Biochemist: The target is a bacterial transcriptional activator domain-containing protein from Actinomycetes, possibly just one domain of it. The site is a mostly helical surface with a few loops, and the binder is an 88-residue minibinder.

Target sequence: MTIELTLLTSVSHRGKEITAPRLRALLALLAGEPRAGCGTGRLVAGLWPDEQPENPTKALQILVSRARSLLGGEVIASTPIGYRIALREDEVDAWAVQLHAAAATEKARAGDHHGAVAETEEGLALWDGAPAEGGLLDDPWRRCASNSPPRTGF

Starting binder: NAILNFYNFLKNMKEAKKKLKKLLKVLRKKLAGGEDPEVEEMIEILIYLIDVLLLMMVIYIMMAAMEEEEEEEEEEEEEEEEEEEEEE

This is the structural model for those sequences.
Amino acid sequence: MTIELTLLTSVSHRGKEITAPRLRALLALLAGEPRAGCGTGRLVAGLWPDEQPENPTKALQILVSRARSLLGGEVIASTPIGYRIALREDEVDAWAVQLHAAAATEKARAGDHHGAVAETEEGLALWDGAPAEGGLLDDPWRRCASNSPPRTGF
Amino acid sequence: NAILNFYNFLKNMKEAKKKLKKLLKVLRKKLAGGEDPEVEEMIEILIYLIDVLLLMMVIYIMMAAMEEEEEEEEEEEEEEEEEEEEEE
Repeated sequence: MTIELTLLTSVSHRGKEITAPRLRALLALLAGEPRAGCGTGRLVAGLWPDEQPENPTKALQILVSRARSLLGGEVIASTPIGYRIALREDEVDAWAVQLHAAAATEKARAGDHHGAVAETEEGLALWDGAPAEGGLLDDPWRRCASNSPPRTGF
Repeated sequence: NAILNFYNFLKNMKEAKKKLKKLLKVLRKKLAGGEDPEVEEMIEILIYLIDVLLLMMVIYIMMAAMEEEEEEEEEEEEEEEEEEEEEE
């Protein structure tokens, strides 16, 4: 398992920084709705909160086309209501942190306090490890994730 | 006063992250000592703070995008002009 998209330290995909501000905002909005994705109306309102383009739906389509060109066609999927990020929860750093937080909650409820703290430590490492010292590759939780079965307990 | 709010938000986010790391260190020490009742409550606080940091990061990305809007608008206007020429 490898983080494909980062949002917490820098906005990047497969190590390539994403510099266009609207594209970064698109990814942040989509990442906030991991499963359902984000509807066209919410995306337009979030991307152009003050002065909208003359044709906002067309402007959004162009932005998504740019995103797909930069990230690969499979990263942003169409949905009946708009768009979503079609990556696994362990491939987006913000989502991986949420997975660790959920696991910490479950372990705490089971009385596994050491396990709960370890999960929060692994989640926080995603925030600090990648930009400061190249630590994303040094994180031991990464090996566990790559050896784990697919998430089937949704 | 958007610029001042953005700077204050960024500063608060950095301080929240520092406080979270300090809480984690205290929690690891308490676990080594075997204390249970305070540990469970502290773990709940730790998890809550992580959720707050995730929200703050999303807001930071959105605020940063809004500050760079003028450059992006020029780029988008050029793309729209190209599409109009293609339609002609």

How do they meet?

Structural biologist: All structures and binding effects here are computed, not measured. The binder's first helix lies along the target from His113 to Asp128. Its second helix follows that stretch too, then crosses target Leu8 and Ala28 toward Pro21 and Arg22. Substitutions are always in the binder, and each mutant is compared with the parent sequence, the best design so far.

Biochemist: Would Leu31His + Leu46Thr + Leu54Val + Met62Val lose grip on the target?

Structural biologist: Yes, its predicted grip loosens, and no reliable pose emerges. In the parent, these residues cover target His113, Thr120, Val97 and Leu29, respectively, among others. Shrinking them or making them polar probably weakens packing, though no single culprit stands out.

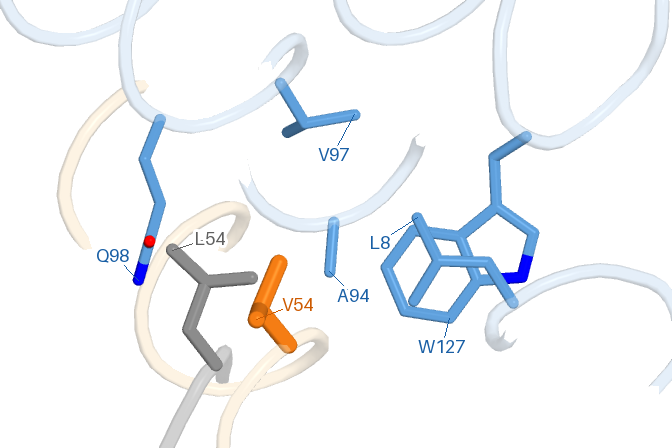
Leu54Val near target Ala94, Val97, Gln98 and Trp127, with the old side chain gray, the new one orange and target residues blue. In every panel, a dashed line is a polar contact in that particular model; only those that persist from model to model count as bonds in the text.

Biochemist: Is Ala65Ile + Glu72Trp + Glu79Lys + Glu80Arg beneficial, detrimental or neutral?

Structural biologist: Strongly detrimental in the prediction, with no dependable placement. Binder Ala65 and Glu72 both rest on target Pro21, where bulkier groups may not fit. The charge reversals affect residues without steady target contacts.

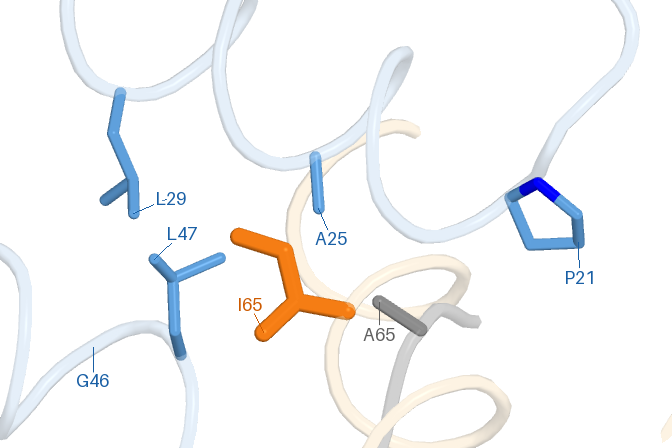
Ala65Ile near target Pro21, Ala25 and Leu29.

Biochemist: Would Met57Lys + Val58Leu compromise the binder's hold?

Structural biologist: Unlikely; the modelled hold tightens greatly, and this becomes the parent. The pose shifts. Lys57 keeps methionine's packing on target Leu8 and Trp127 and adds a hydrogen bond to the Leu8 backbone, as suits a long chain with a polar tip. Val58 only grazes target Ala28, whereas the longer leucine settles against Ala28 and Ala31. Either change could drive the gain.

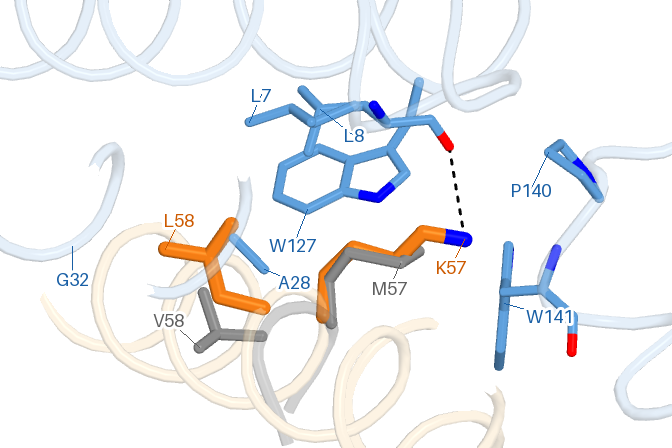
Met57Lys + Val58Leu near target Leu8, Ala28 and Trp127.

Biochemist: Is Leu46Phe + Glu72Gln a poorer binder than the parent sequence?

Structural biologist: Yes, far poorer by prediction. Phe46 still meets target Thr120, and Gln72 lies closer against target Pro21. But the binder moves: its Ile43 trades target His113 for Ala108, and its Ile50 leaves Thr120. The ring may be wedging the helix out of place.

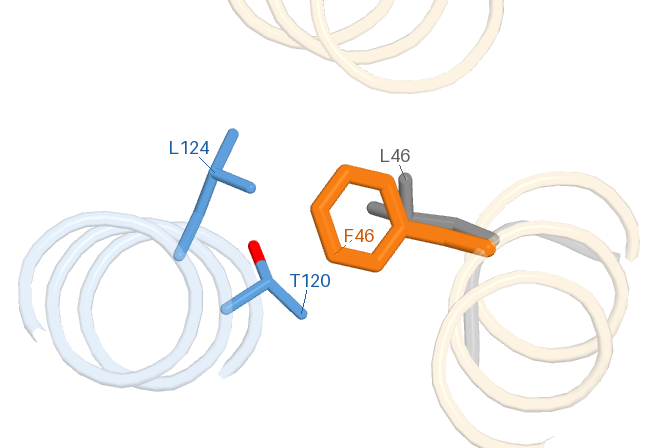
Leu46Phe near target Thr120 and Leu124.

Biochemist: Would Lys14Arg + Ile43Ala + Ile61Val + Glu69His loosen the grip?

Structural biologist: Yes, sharply in the model, leaving the pose uncertain. In the parent, Ile43 covers target His113, Ala116 and Val117, Ile61 nestles among target Leu7, Val11, Arg24 and Ala28, and Glu69 pairs with target Arg22. Trimming both isoleucines plausibly leaves gaps.

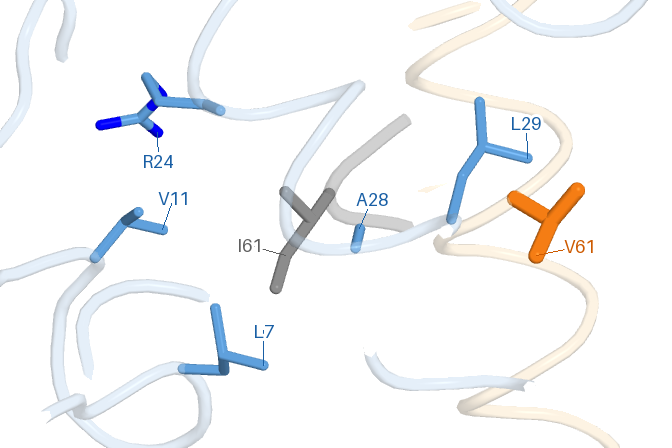
Ile61Val, laid onto the parent's pose, near target Leu7, Val11, Arg24 and Ala28.

Biochemist: How would you label Met13Leu + Ile61Ala?

Structural biologist: Strongly detrimental, as computed, with no convincing pose. Binder Met13 has no steady target contact, so suspicion falls on Ala61, whose methyl group could hardly fill isoleucine's place.

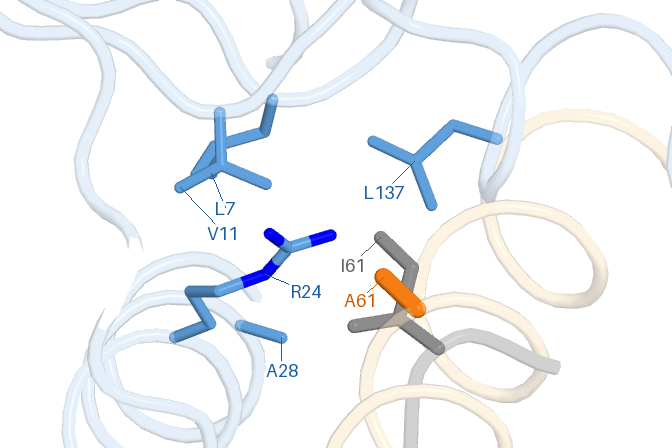
Ile61Ala near target Leu7, Val11, Arg24 and Ala28.

Biochemist: Is Leu31Ile + Ile61Gln likely to compromise the hold?

Structural biologist: Yes, the predicted hold is much weaker and the placement unresolved. Glutamine would bring a polar amide into a largely greasy pocket. Ile31 also branches earlier than the leucine lying on target His113, His114 and Val117, so both changes could hurt.

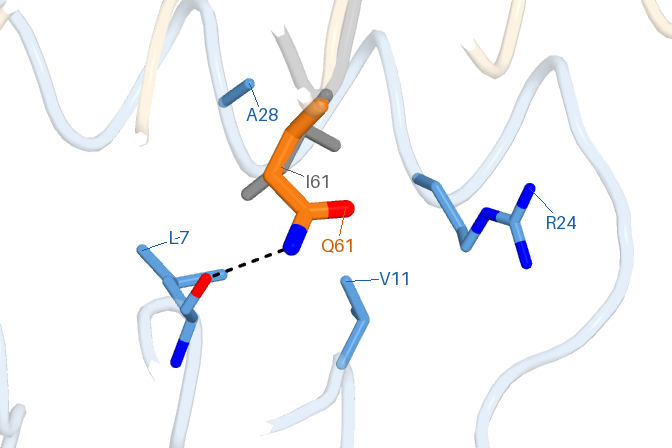
Ile61Gln near target Leu7, Val11, Arg24 and Ala28.

Biochemist: Does Ile61Gln + Glu68Ser bind more poorly than the parent?

Structural biologist: Yes, much more poorly in the model, again without a trustworthy pose. Serine may forfeit Glu68's contact with target Pro21, but the recurring change is at binder position 61. That pocket seems to need a full-sized hydrophobic residue, although no mutant tests it alone.

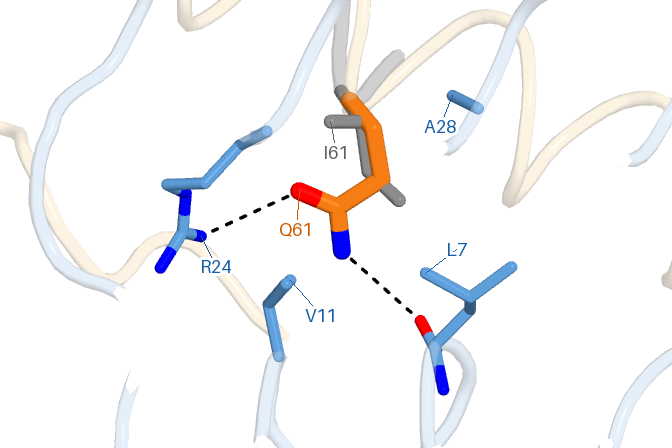
Ile61Gln beside target Leu7, Val11, Arg24 and Ala28.

Biochemist: Would Ile47Trp + Lys57Tyr lose grip?

Structural biologist: Yes, a great deal, by prediction. Ile47 sits on target Ala104 and Thr105; tryptophan spreads toward Val97 and His100 and hydrogen-bonds to Thr120. Tyr57 bonds to the target backbone at Leu7 and Leu8 but leaves Trp127. The binder shifts, and its Ile43, Ile50 and Leu58 each lose a partner, so the rings may gain local contacts at the expense of overall fit.

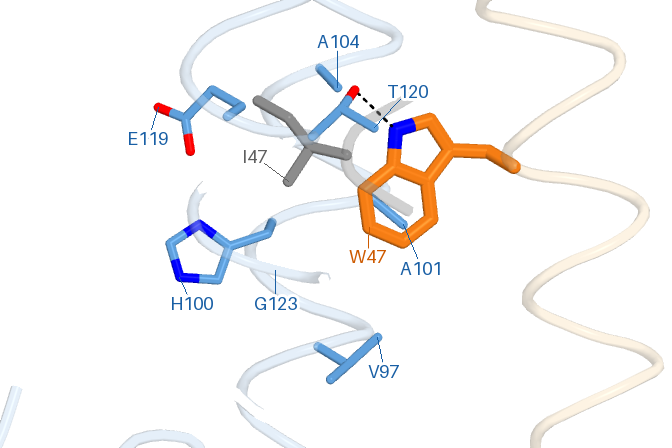
Ile47Trp near target Val97, His100, Ala104 and Thr120, with the old binder laid onto the new pose.

Biochemist: Is Phe6Met + Leu31Ser beneficial, detrimental or neutral?

Structural biologist: Detrimental, in the computation. Binder position 6 makes no lasting target contact either way. Ser31 keeps target His113 but drops His114 and Val117 as the pose moves, suggesting that leucine's nonpolar reach matters.

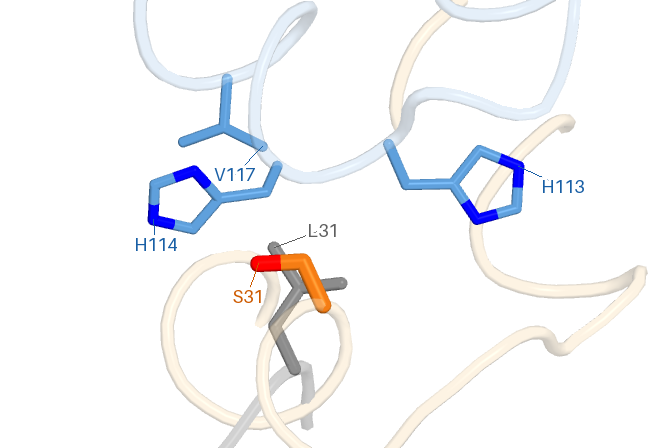
Leu31Ser near target His113, His114 and Val117.

Biochemist: Would Leu58Val + Glu84Asp compromise the hold?

Structural biologist: Likely, yes; the modelled hold weakens. The binder shifts, and Val58 reaches target Ala28 but not Ala31. Since binder position 84 has no steady target partner, this suggests that leucine contributes to the earlier gain.

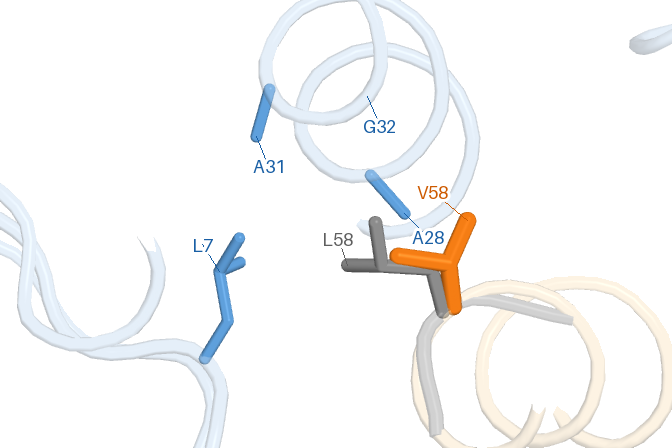
Leu58Val near target Ala28 and Ala31.

Biochemist: Is Met13Lys + Met62Leu a poorer binder?

Structural biologist: Yes, it is predicted to be poorer. Lys13 forms no steady contact, while Leu62 keeps target Leu29 and swaps Gly46 for Ala25. In the shifted pose, binder Glu73 pairs with target Arg22, but Lys57 loses its backbone bond and Leu58 leaves target Ala28. Flexible methionine may fit here more easily.

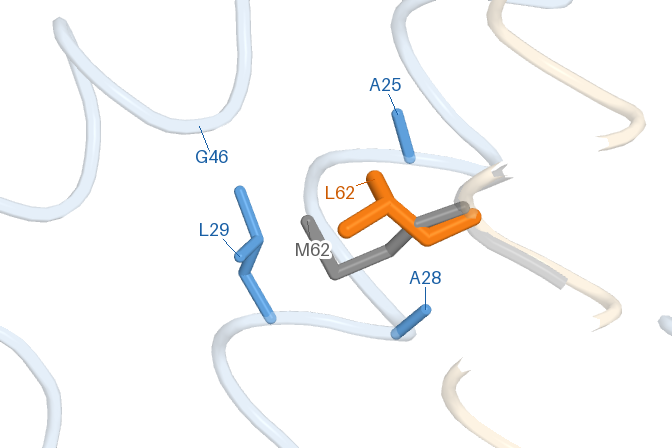
Met62Leu near target Ala25, Leu29 and Gly46.

Biochemist: Would Asn12Glu + Pro37Glu + Met66Arg + Glu69Ile lose grip?

Structural biologist: No, its predicted grip tightens, making it the parent. Arg66 stays on target Pro49. Ile69 keeps the packing on target Pro21 and Arg22 while giving up the salt bridge. With a shift in pose, binder Glu73 takes over that bridge and Glu72 meets Pro21, a plausible division of labor. Glu12 and Glu37 have no steady target contacts, and the credit cannot be assigned.

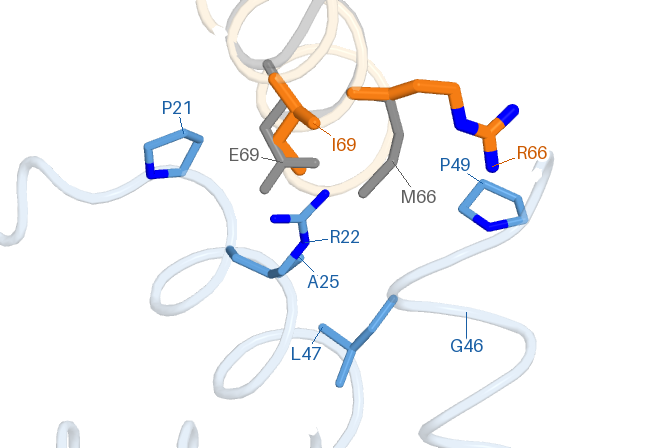
Glu69Ile + Met66Arg near target Pro21, Arg22 and Pro49.

Biochemist: Which label fits Leu20Ala + Glu87Phe?

Structural biologist: Beneficial in the prediction, so both carry forward into the parent. Ala20 still touches target Leu124, which binder Ile50 now reaches too. However, binder Leu54 loses target Leu8, Val97 and Trp127, and Phe87 finds no steady partner. The contacts do not clearly explain the gain.

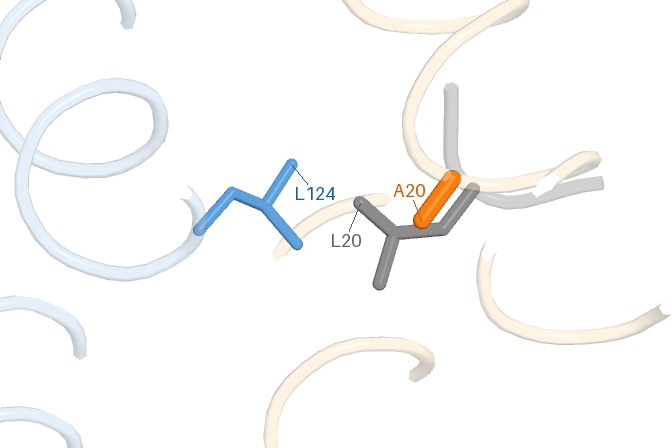
Leu20Ala near target Leu124.

Biochemist: Would Leu24His + Arg28Asp + Val39Gly + Asp51Phe compromise the hold?

Structural biologist: Yes, severely, as modelled. His24 adds a hydrogen bond to the backbone of target Val117, and Phe51 packs against target Gln98 and Ala101. But Asp28 replaces the salt bridge to target Glu121 with a potentially repelling charge, and Gly39 leaves target His113. Binder Lys57 also loses its backbone bond, and Glu68 its bridge to target Arg24.

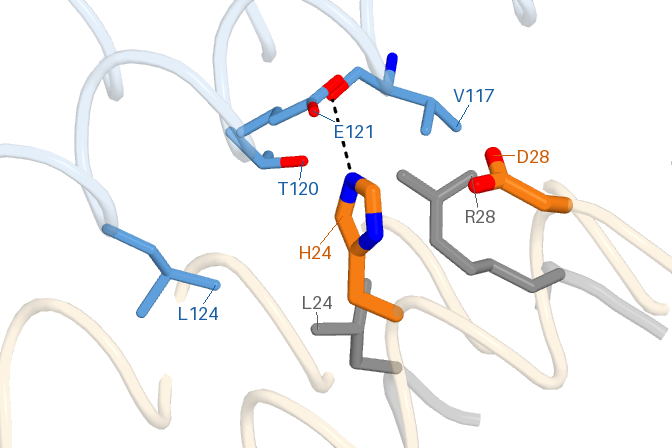
Leu24His + Arg28Asp near target Val117 and Glu121.

Biochemist: Is Arg28His + Ile47Val + Leu58Phe + Glu68Phe poorer than the parent?

Structural biologist: No, its predicted binding is about equivalent, and the parent stays. His28 holds target Glu121 by a hydrogen bond instead of a salt bridge, and Val47 moves to target Ala101 in a shifted pose. Phe58 keeps target Ala28 and Ala31 and adds Leu7 and Gly32, while Phe68 gives up the bridge to target Arg24. Gains and losses may cancel.

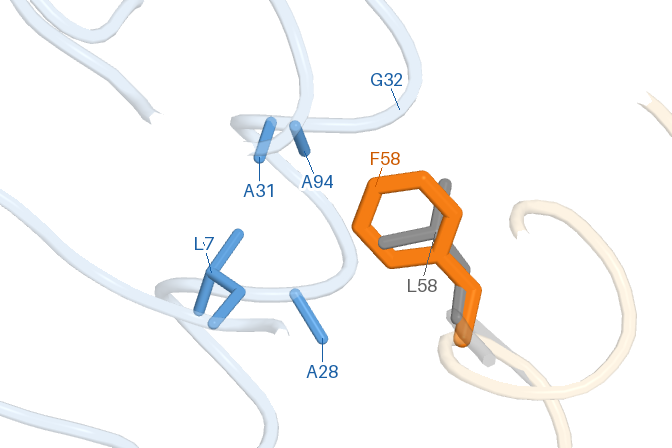
Leu58Phe near target Leu7, Ala28, Ala31 and Gly32.

Biochemist: Would Arg28Lys + Ile69Val lose grip?

Structural biologist: No, the computed grip is about the same, so the parent remains. Lysine preserves the salt bridge to target Glu121, and valine still lies on target Pro21 and Arg22. Both retain the old chemistry.

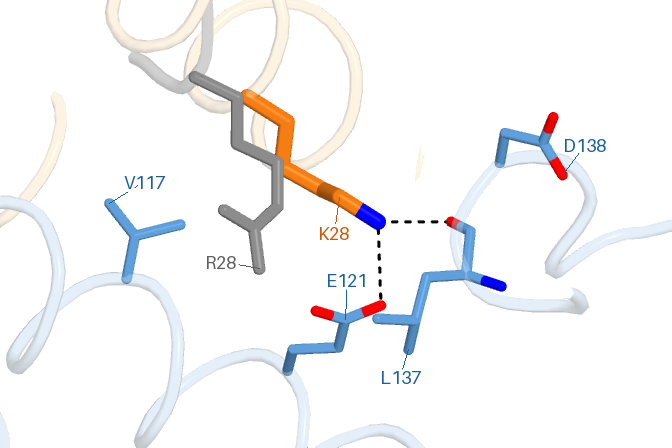
Arg28Lys near target Val117 and Glu121.

Biochemist: Is Leu24Phe + Leu31Val + Leu53Phe + Leu58Ile beneficial, detrimental or neutral?

Structural biologist: Detrimental, by prediction. Phe24 spreads from target Glu121 onto Val117, Thr120 and Leu124, while Val31 and Phe53 keep their partners. Yet Ile58 misses target Ala31, binder Ala20 trades target Leu124 for Trp127, and binder Ile43 leaves target His113 and Val117. The added bulk may displace useful packing.

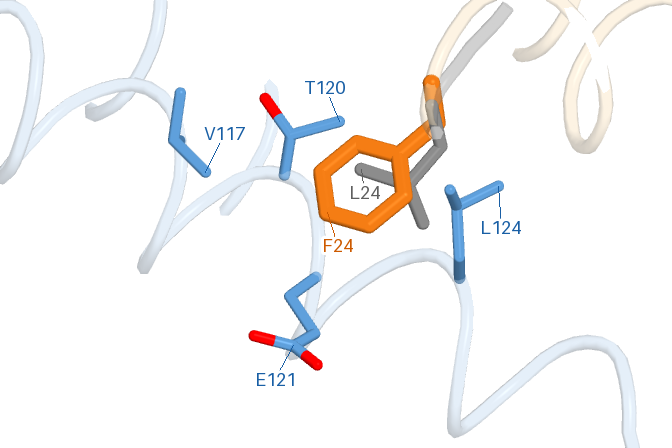
Leu24Phe near target Val117, Thr120, Glu121 and Leu124.

Biochemist: Which design comes out best overall?

Structural biologist: The one carrying Asn12Glu + Leu20Ala + Pro37Glu + Met57Lys + Val58Leu + Met66Arg + Glu69Ile + Glu87Phe. It is predicted to bind far better than the start, with a confidently modelled interface.

Final binder: NAILNFYNFLKEMKEAKKKAKKLLKVLRKKLAGGEDEEVEEMIEILIYLIDVLLLMKLIYIMMAAREEIEEEEEEEEEEEEEEEEEFE

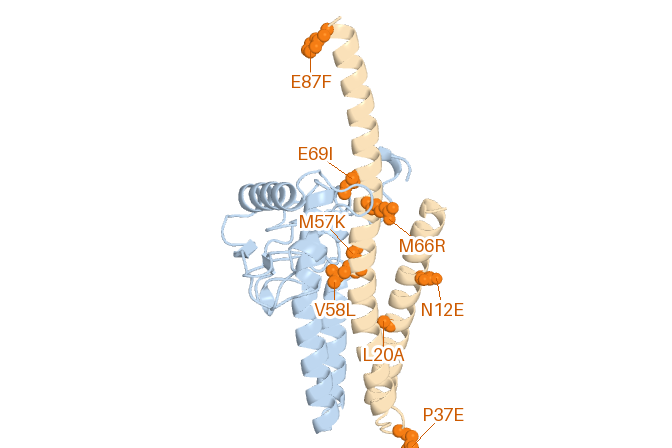
The final complex, with the target pale blue, the binder pale orange and side chains that differ from the start as orange spheres.

Biochemist: What does this target want from a binder?

Structural biologist: Substitutions come in groups, so the rules are inferences. The predictions favor Ile61 in the target's Leu7 and Val11 pocket, Lys57 bonding to the target's Leu8 backbone, and a residue at 58 long enough to reach target Ala31: leucine, or perhaps phenylalanine. They also favor keeping binder Leu31, Ile43, Leu46 and Met62 as nonpolar packing, while alanine suffices at 20.

Around that core, they favor arginine or lysine at binder position 28 facing target Glu121, and isoleucine or valine at 69, with binder Glu68 and Glu73 pairing with target Arg24 and Arg22. They disfavor small or polar residues at 61, acid at 28, and added bulk at 24, 46, 47 or 65. Extra local contacts seem to help little when neighboring residues lose their fit.